The binder covered a mostly helical patch of a YybH family protein from Micrococcales, where small and hydrophobic residues lay among aspartates and arginines.

Target sequence: MASRQRRREIKEHTPAARALADLIGATNTHDFDMVSPLLAPDVVYHFTDETVRGRAAAREYFERTWHTVRDEEYGIEDVEWLVSSEATAVASYRFVWRGIIDGLPRSGSGRATNVFVRAAENRWLLAHEHLSPEPGAT

Starting nanobody (VHH): QVQLVESGGGLVQAGGSLRLSCAASGILVSDVVMAWYRQDPGKQRALVARIILDGSTKYDDSVKGRFTISRDNAKNTVHLQMNSLKPEDTAVYYCNAHWLSINEEYWGQGTQVTVSS

Backbone model:
């Protein structure tokens, strides 16, 4: 029941919105081979704890995170498209995650900005992600 | 409504070849992860081969060099070319589609492959 609202919202999206939804779905497979083709080759991530550049560094970060946070589920809420052009799209949203660290349930959330670019063959790829903590977090 | 229809299974002698086909409707095979799974009696389905959105592929080690997955976007079909077949390749083979953006999977009815020695 809970996921039906999200399914309806996804099917009405632009190509960039589809790319964002595919990226979240791929992330939750915990298989970077599913994630890699959705990233620009020179993607830049500013995670809350580390900056990584390129697909190879991103793989190392994602795989380390999935080993540390068991059964991680990553989601997004309150997606707002700040830019939507034929070549570039920018989304702002709240990210949420949950998982198991050292046998204990853990969860977190924060804010994200994603920049998507249209590449060859009308593929939309993540070029940049910037994360920041929730407002007022310590 | 998504449908996957497999064909091309059957009985073949060891060393022979078969070509499995999966015709998709209700989705574009280029938009989803397409895969072939096998199921042995009493076991869970196991991945044999997959092809993802950018066309890259992954194979189970037991079939590498013998099986090839391919996608025909114009006909909206996926194929599994099975060469140098062995009796241990005997199983029911299923076409699978994984629509990442909505986290939904779809399965075909399965097609029997039987390899006699």
């Amino acid at each position: 029941m809970a996921s039906r609202q999200r399914r309806r919202e996804i099917k009405e999206h632009t190509p960039a919105a589809r790319a964002l939804a595919d990226l979240i779905g791929a992330t939750n497979t915990h298989d970077f081979d599913m994630v890699s083709p959705l990233l620009a080759p020179d993607v830049v991530y500013h995670f809350t704890d580390e900056t990584v550049r390129g697909r190879a560094a991103a793989r190392e970060y994602f795989e380390r995170t999935w080993h540390t946070v068991r059964d991680e589920e990553y989601g997004i809420e309150d997606v707002e498209w700040l830019v939507s052009s034929e070549a570039t799209a920018v989304a702002s949203y709240r990210f949420v995650w949950r998982g198991i660290i050292d046998g204990l349930p853990r969860s977190g959330s924060g804010r994200a900005t994603n920049v998507f670019v249209r590449a060859a063959e009308n593929r939309w790829l993540l070029a940049h992600e910037h994360l920041s903590p929730e407002p007022g977090a310590t | 409504q998504v449908q996957l229809v497999e064909s091309g299974g059957g009985l073949v002698q060891a060393g022979g070849s078969l070509r499995l086909s999966c015709a998709a409707s209700g989705i574009l095979v280029s938009d989803v992860v397409m895969a072939w799974y096998r199921q042995d009696p009493g076991k869970q389905r196991a991945l044999v081969a997959r092809i993802i959105l950018d066309g890259s592929t992954k194979y189970d080690d037991s079939v590498k060099g013998r099986f090839t997955i391919s996608r025909d976007n114009a006909k909206n079909t996926v194929h599994l070319q099975m060469n140098s077949l062995k009796p241990e390749d005997t199983a029911v083979y299923y076409c699978n589609a994984h629509w990442l953006s909505i986290n939904e999977e779809y399965w075909g009815q399965g097609t029997q492959v039987t390899v006699s020695s």

All structures and outcomes here were computed, and none was measured experimentally. Numbering is sequential along each chain and follows no antibody scheme.

## Trial 1: Position 52

Isoleucine 52, a CDR2 residue resting against target Pro37, was changed to valine. With this substitution, the modelled complex seemed far more tightly bound, and the variant became the current lead. Val52 still met Pro37, so the shorter side chain may simply have fitted better against the ring.

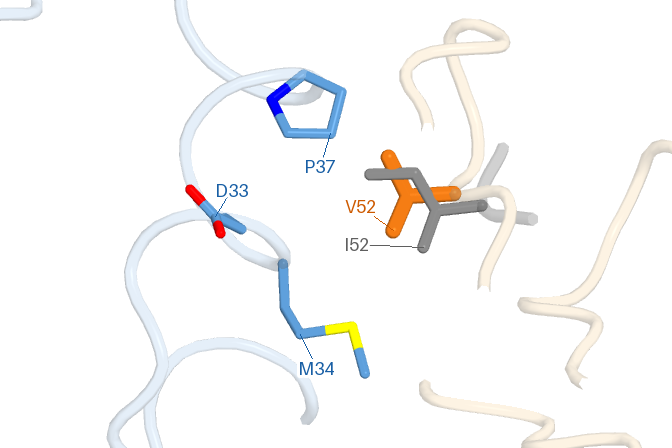
Isoleucine 52 (gray) to valine (orange), with target Asp33, Met34 and Pro37 (blue). These views use one predicted model apiece and draw its polar contacts as dashes; the description keeps to bonds found in a majority of the models.

## Trial 2: Position 56

Serine 56 in CDR2, which had no lasting target contact, became threonine. The nanobody was predicted to bind about as before, and Ser56 stayed. Threonine did not engage the target either, probably explaining the indifference.

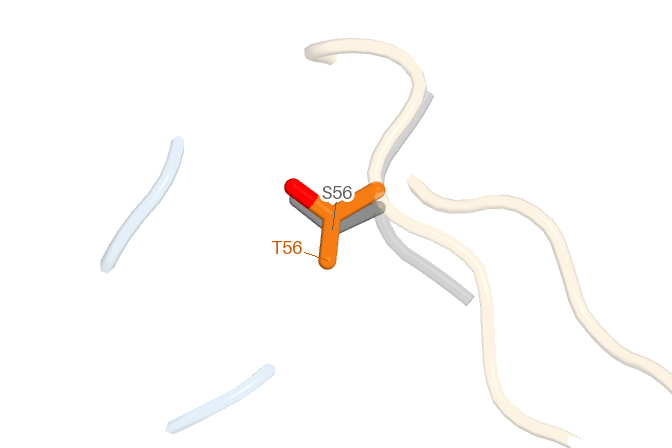
Serine 56 to threonine, with no target residue near enough to draw.

## Trial 3: Position 100

Leucine 100 in CDR3, which lay against target Gly25 and Ala26, became phenylalanine. Predicted binding deteriorated sharply versus the current lead. No reliable pose emerged; the ring may have been too bulky to sit so near the helix.

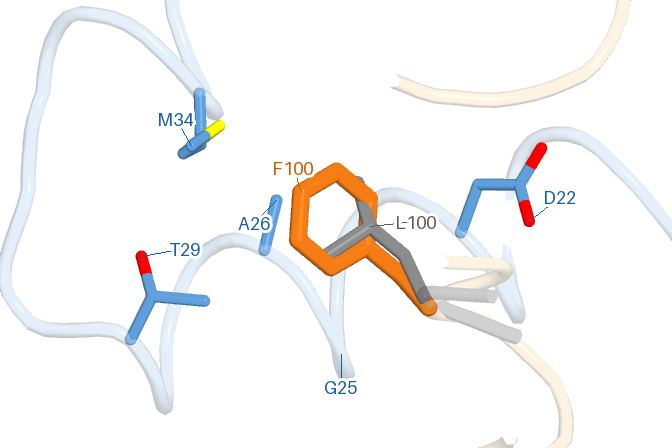
Leucine 100 to phenylalanine, with target Asp22, Gly25, Ala26, Thr29 and Met34.

## Trial 4: Position 100

Leucine 100, still against target Gly25 and Ala26, next became isoleucine. The change seemed to hurt predicted binding badly and was dropped. Ile100 kept both contacts and added target Asp22, but binder Ser101 lost its backbone hydrogen bond to that aspartate. Branching nearer the backbone may have shifted the loop.

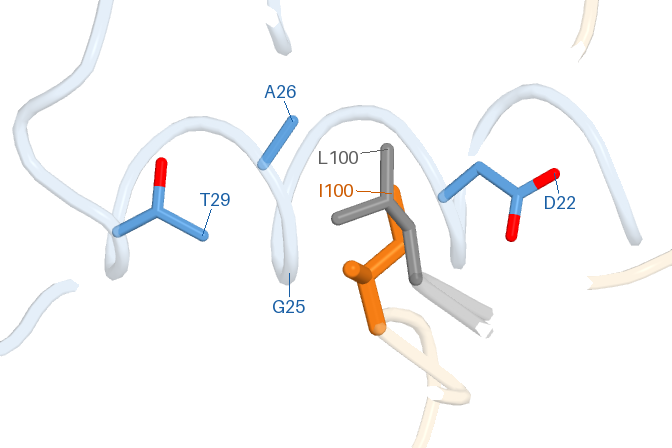
Leucine 100 to isoleucine, with target Asp22, Gly25, Ala26 and Thr29.

## Trial 5: Position 101

Serine 101 in CDR3 became asparagine. The serine had hydrogen-bonded to target Arg18, touched Ala21 and Asp22, and made the backbone bond to Asp22. With asparagine, the modelled complex seemed more loosely bound, so serine stayed. Asn101 gained another hydrogen bond to Asp22 but lost the one to Arg18, and perhaps crowded the site.

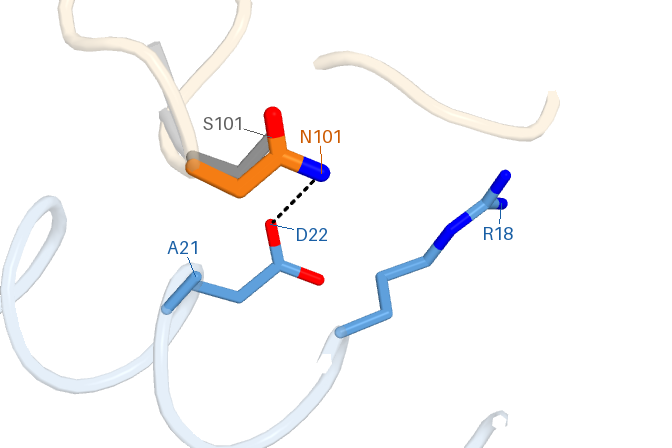
Serine 101 to asparagine, with target Arg18, Ala21 and Asp22.

## Trial 6: Position 53

Leucine 53 in CDR2, which grazed target Asp22 and Leu38, became asparagine. This was predicted to make the nanobody bind far worse. Asn53 brushed only Asp22, binder Asp54 reached target Arg123, and binder Arg50 lost its salt bridge to target Asp33. The substitution may have repositioned CDR2.

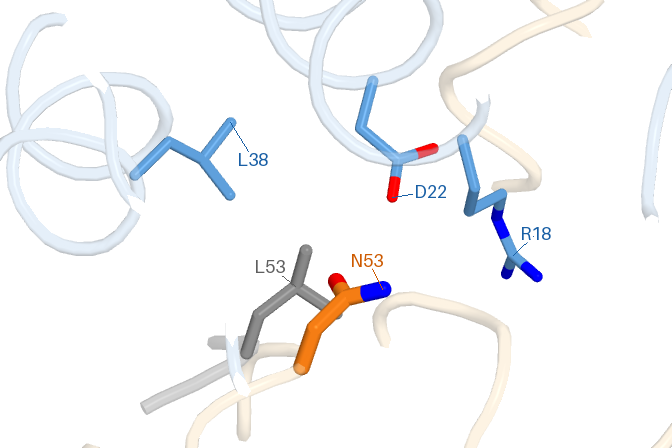
Leucine 53 to asparagine, with target Arg18, Asp22 and Leu38.

## Trial 7: Positions 58 and 105

Lysine 58 to arginine in CDR2 came with glutamate 105 to lysine in CDR3. Lys58 had just reached target Asp33, while Glu105 had no stable contact. Predicted binding improved over the current lead, and both were carried forward. Arg58 formed salt bridges with target Asp31 and Asp33, whereas Lys105 remained unengaged. Arginine's broad guanidinium group suits neighbouring carboxylates, but neither substitution was tried alone, so the credit could not be assigned.

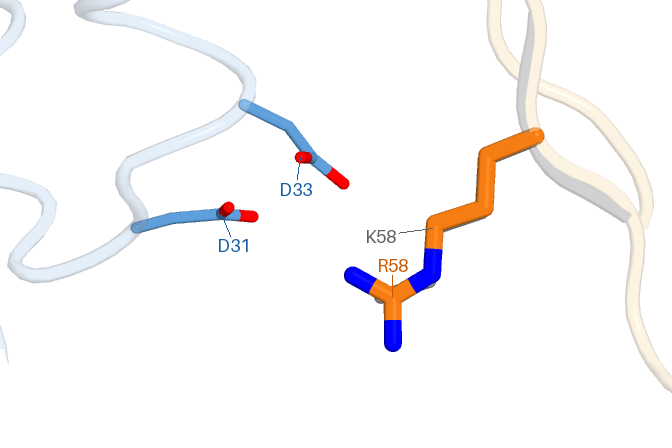
Lysine 58 to arginine, with target Asp31 and Asp33.

## Trial 8: Positions 54 and 101

Aspartate 54 in CDR2 and serine 101 both became leucine. Asp54 had leaned on target Pro37, and Ser101 on target Ala21 and Asp22. The pair seemed to hurt predicted binding severely and was discarded. The variant could not be placed reliably, so contacts offered no explanation.

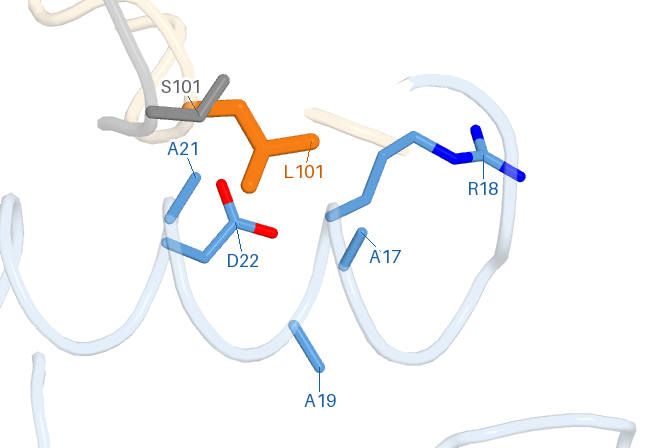
Serine 101 to leucine, overlaid on the earlier design's pose, with target Arg18, Ala21 and Asp22.

## Trial 9: Position 53

Leucine 53, in light contact with target Asp22, Pro37 and Leu38, became tyrosine. With tyrosine, the modelled complex seemed much more loosely bound, although the ring settled against Pro37 and Leu38. The contacts did not explain the loss. Taken with asparagine, it suggested a preference for a medium-sized aliphatic residue.

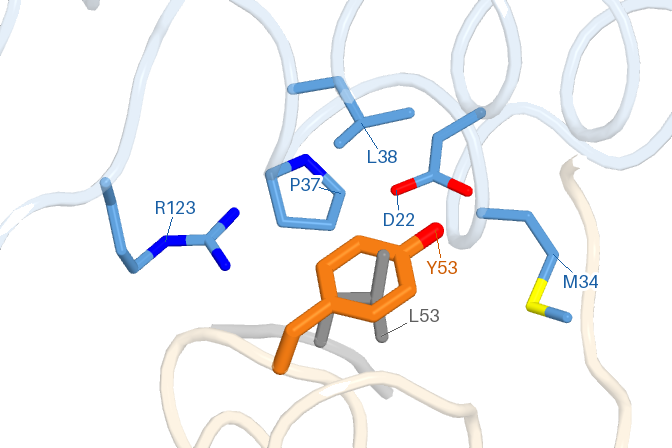
Leucine 53 to tyrosine, with target Asp22, Met34, Pro37, Leu38 and Arg123.

## Trial 10: Position 99

Tryptophan 99 in CDR3 became aspartate. It had touched target Arg18 in the starting design but had no consistent partner in the current lead. The substitution was predicted to make the nanobody bind better, and it was kept. Asp99 formed a salt bridge with Arg18, while the binder's own Asp31 traded its salt bridge to Arg18 for a backbone hydrogen bond, and binder Ser101 gained contact with the same arginine. This network apparently outweighed the like charge of nearby target Asp22.

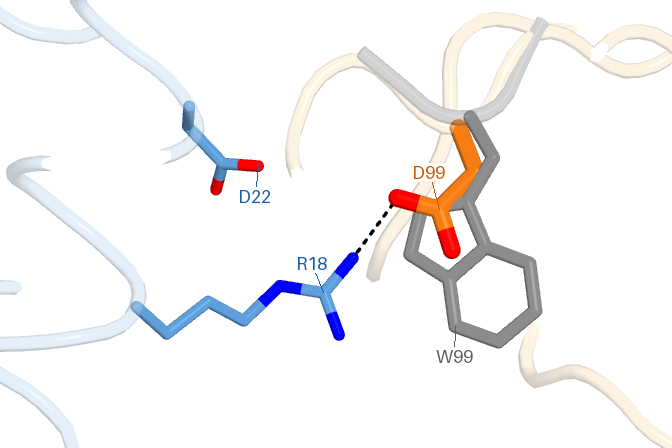
Tryptophan 99 to aspartate, with target Arg18 and Asp22.

## Trial 11: Position 50

Arginine 50 in CDR2, which formed salt bridges with target Asp31 and Asp33 and lay against Met34, became tyrosine. Predicted binding deteriorated versus the current lead. Tyr50 kept Met34 but offered only a hydrogen bond to Asp31. Binder Arg58 came near the like-charged target Arg59, and binder Leu53 left target Leu38. The acidic patch probably needed the positive charge.

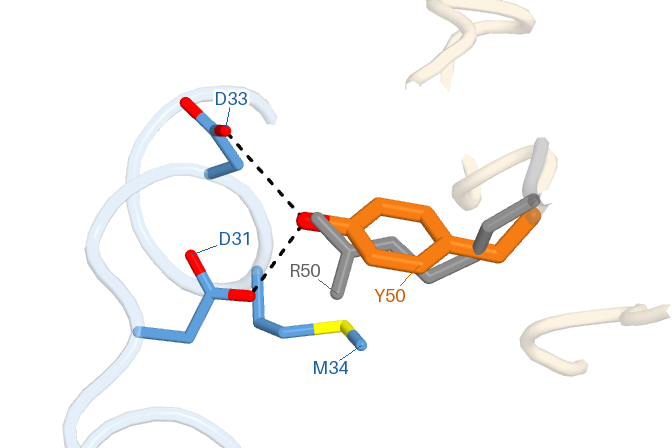
Arginine 50 to tyrosine, with target Asp31, Asp33 and Met34.

## Trial 12: Position 101

Serine 101, nestled among target Arg18, Ala21 and Asp22, became leucine, this time alone. The change seemed to hurt predicted binding greatly, and no dependable pose was found. Leucine was probably too large here, and could by itself have accounted for the loss in trial 8.

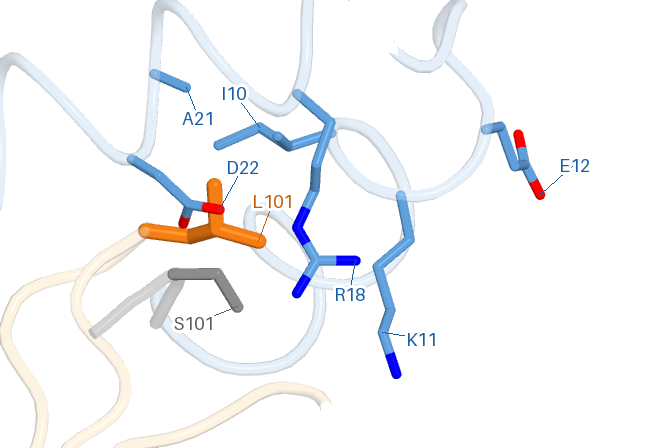
Serine 101 to leucine, with target residues including Arg18, Ala21 and Asp22.

## Trial 13: Position 98

Histidine 98 in CDR3, which skimmed target Thr29, became leucine. With leucine, the modelled complex seemed about as tightly bound, and histidine stayed. Leu98 merely brushed target Met34, suggesting that neither side chain contributed much.

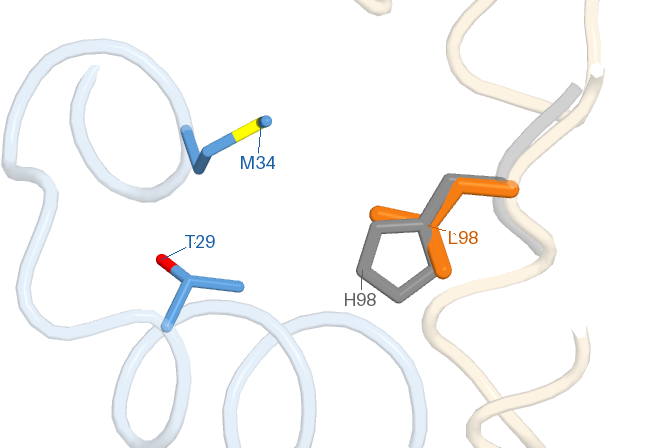
Histidine 98 to leucine, with target Thr29 and Met34.

## Trial 14: Positions 33 and 100

Valine 33 to threonine in CDR1 came with leucine 100 to methionine. Val33 had rested on target Met34, and Leu100 on target Asp22, Gly25 and Ala26. Together they were predicted to make the nanobody bind worse. Thr33 kept Met34, while Met100 exchanged Asp22 for Met34. Binder Asp31 regained its salt bridge to target Arg18, and binder Leu53 lost target Leu38. Either threonine's polarity or methionine's different shape could have been responsible.

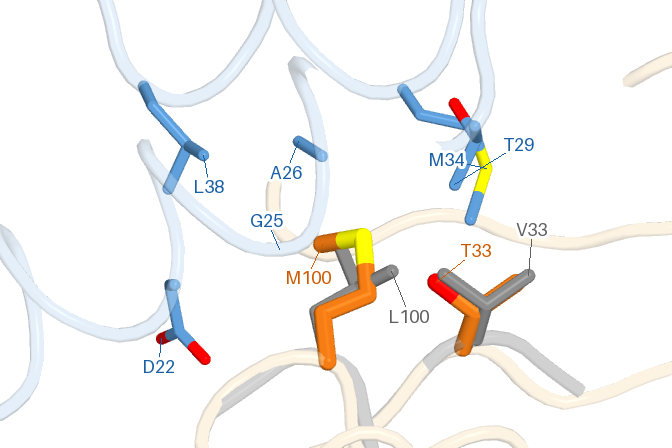
Valine 33 to threonine and leucine 100 to methionine, with target Asp22, Gly25, Ala26 and Met34.

## Trial 15: Position 101

Serine 101, against target Arg18, Ala21 and Asp22, became phenylalanine. Predicted binding fell far below that of the current lead. Phe101 kept the backbone hydrogen bond and reached target Glu9 and His13, while binder Ile102 met target Arg6 and binder Leu53 lost target Leu38. Accommodating the ring may have disturbed the wider interface.

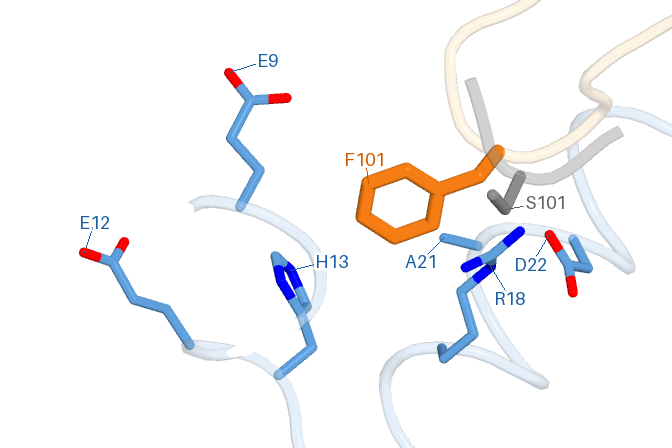
Serine 101 to phenylalanine, with target Glu9, His13, Arg18, Ala21 and Asp22.

## Trial 16: Positions 33 and 101

Valine 33 to serine was combined with serine 101 to phenylalanine. Val33 had touched target Met34, and Ser101 target Arg18, Ala21 and Asp22. The combination seemed to hurt predicted binding heavily, and its pose was uncertain. Phe101 had already been very costly alone, leaving the effect of Ser33 unknown.

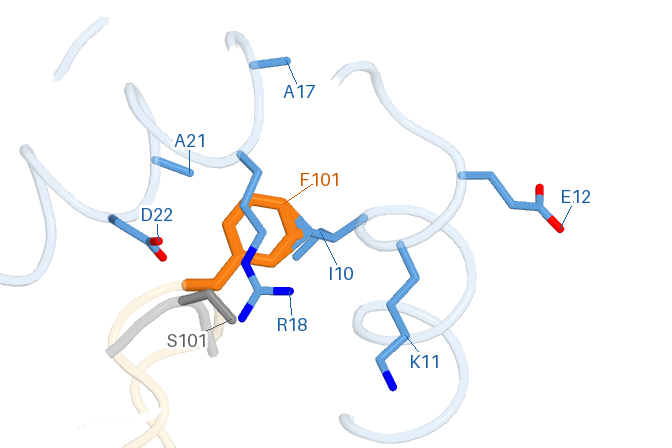
Serine 101 to phenylalanine, with target residues including Arg18, Ala21 and Asp22.

## The resulting design

The best design came from trial 10 and was predicted to bind far better than the start, with a confidently modelled interface. It carried isoleucine 52 to valine, lysine 58 to arginine, tryptophan 99 to aspartate and glutamate 105 to lysine.

Final sequence: QVQLVESGGGLVQAGGSLRLSCAASGILVSDVVMAWYRQDPGKQRALVARIVLDGSTRYDDSVKGRFTISRDNAKNTVHLQMNSLKPEDTAVYYCNAHDLSINEKYWGQGTQVTVSS

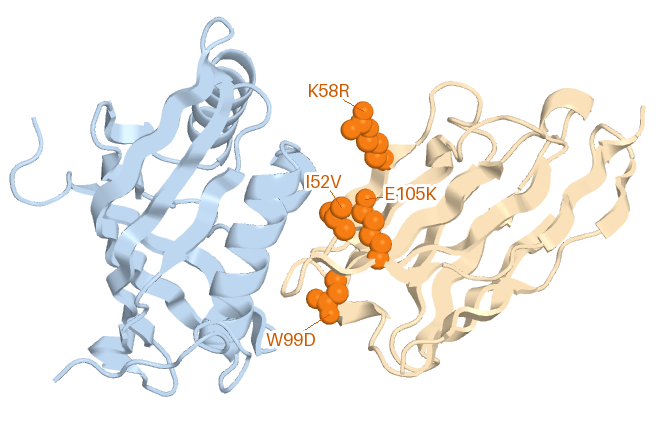
The final complex, with the target pale blue, the binder pale orange and substituted side chains as orange spheres.

The predictions favored complementary charges on either side of a hydrophobic centre. Binder Arg50 paired with target Asp31 and Asp33, joined at Asp31 by binder Arg58, whose benefit was seen only alongside Lys105. On the other side, binder Asp99 and Asp31 engaged target Arg18. Between them, modest aliphatic side chains were favored: binder Val33 on target Met34, Val52 on Pro37, Leu53 on Leu38, and Leu100 over Gly25 and Ala26. Binder Asp54 also rested on Pro37 but was never varied alone.

At binder position 101, the predictions favored a small serine, with its backbone hydrogen bond to target Asp22, over every larger residue tried. The substitutions at 56 and 98 made little difference. The changes they argued against were removing the positive charge at 50, placing a polar or aromatic residue at 53, reshaping the leucine at 100 and adding bulk at 101.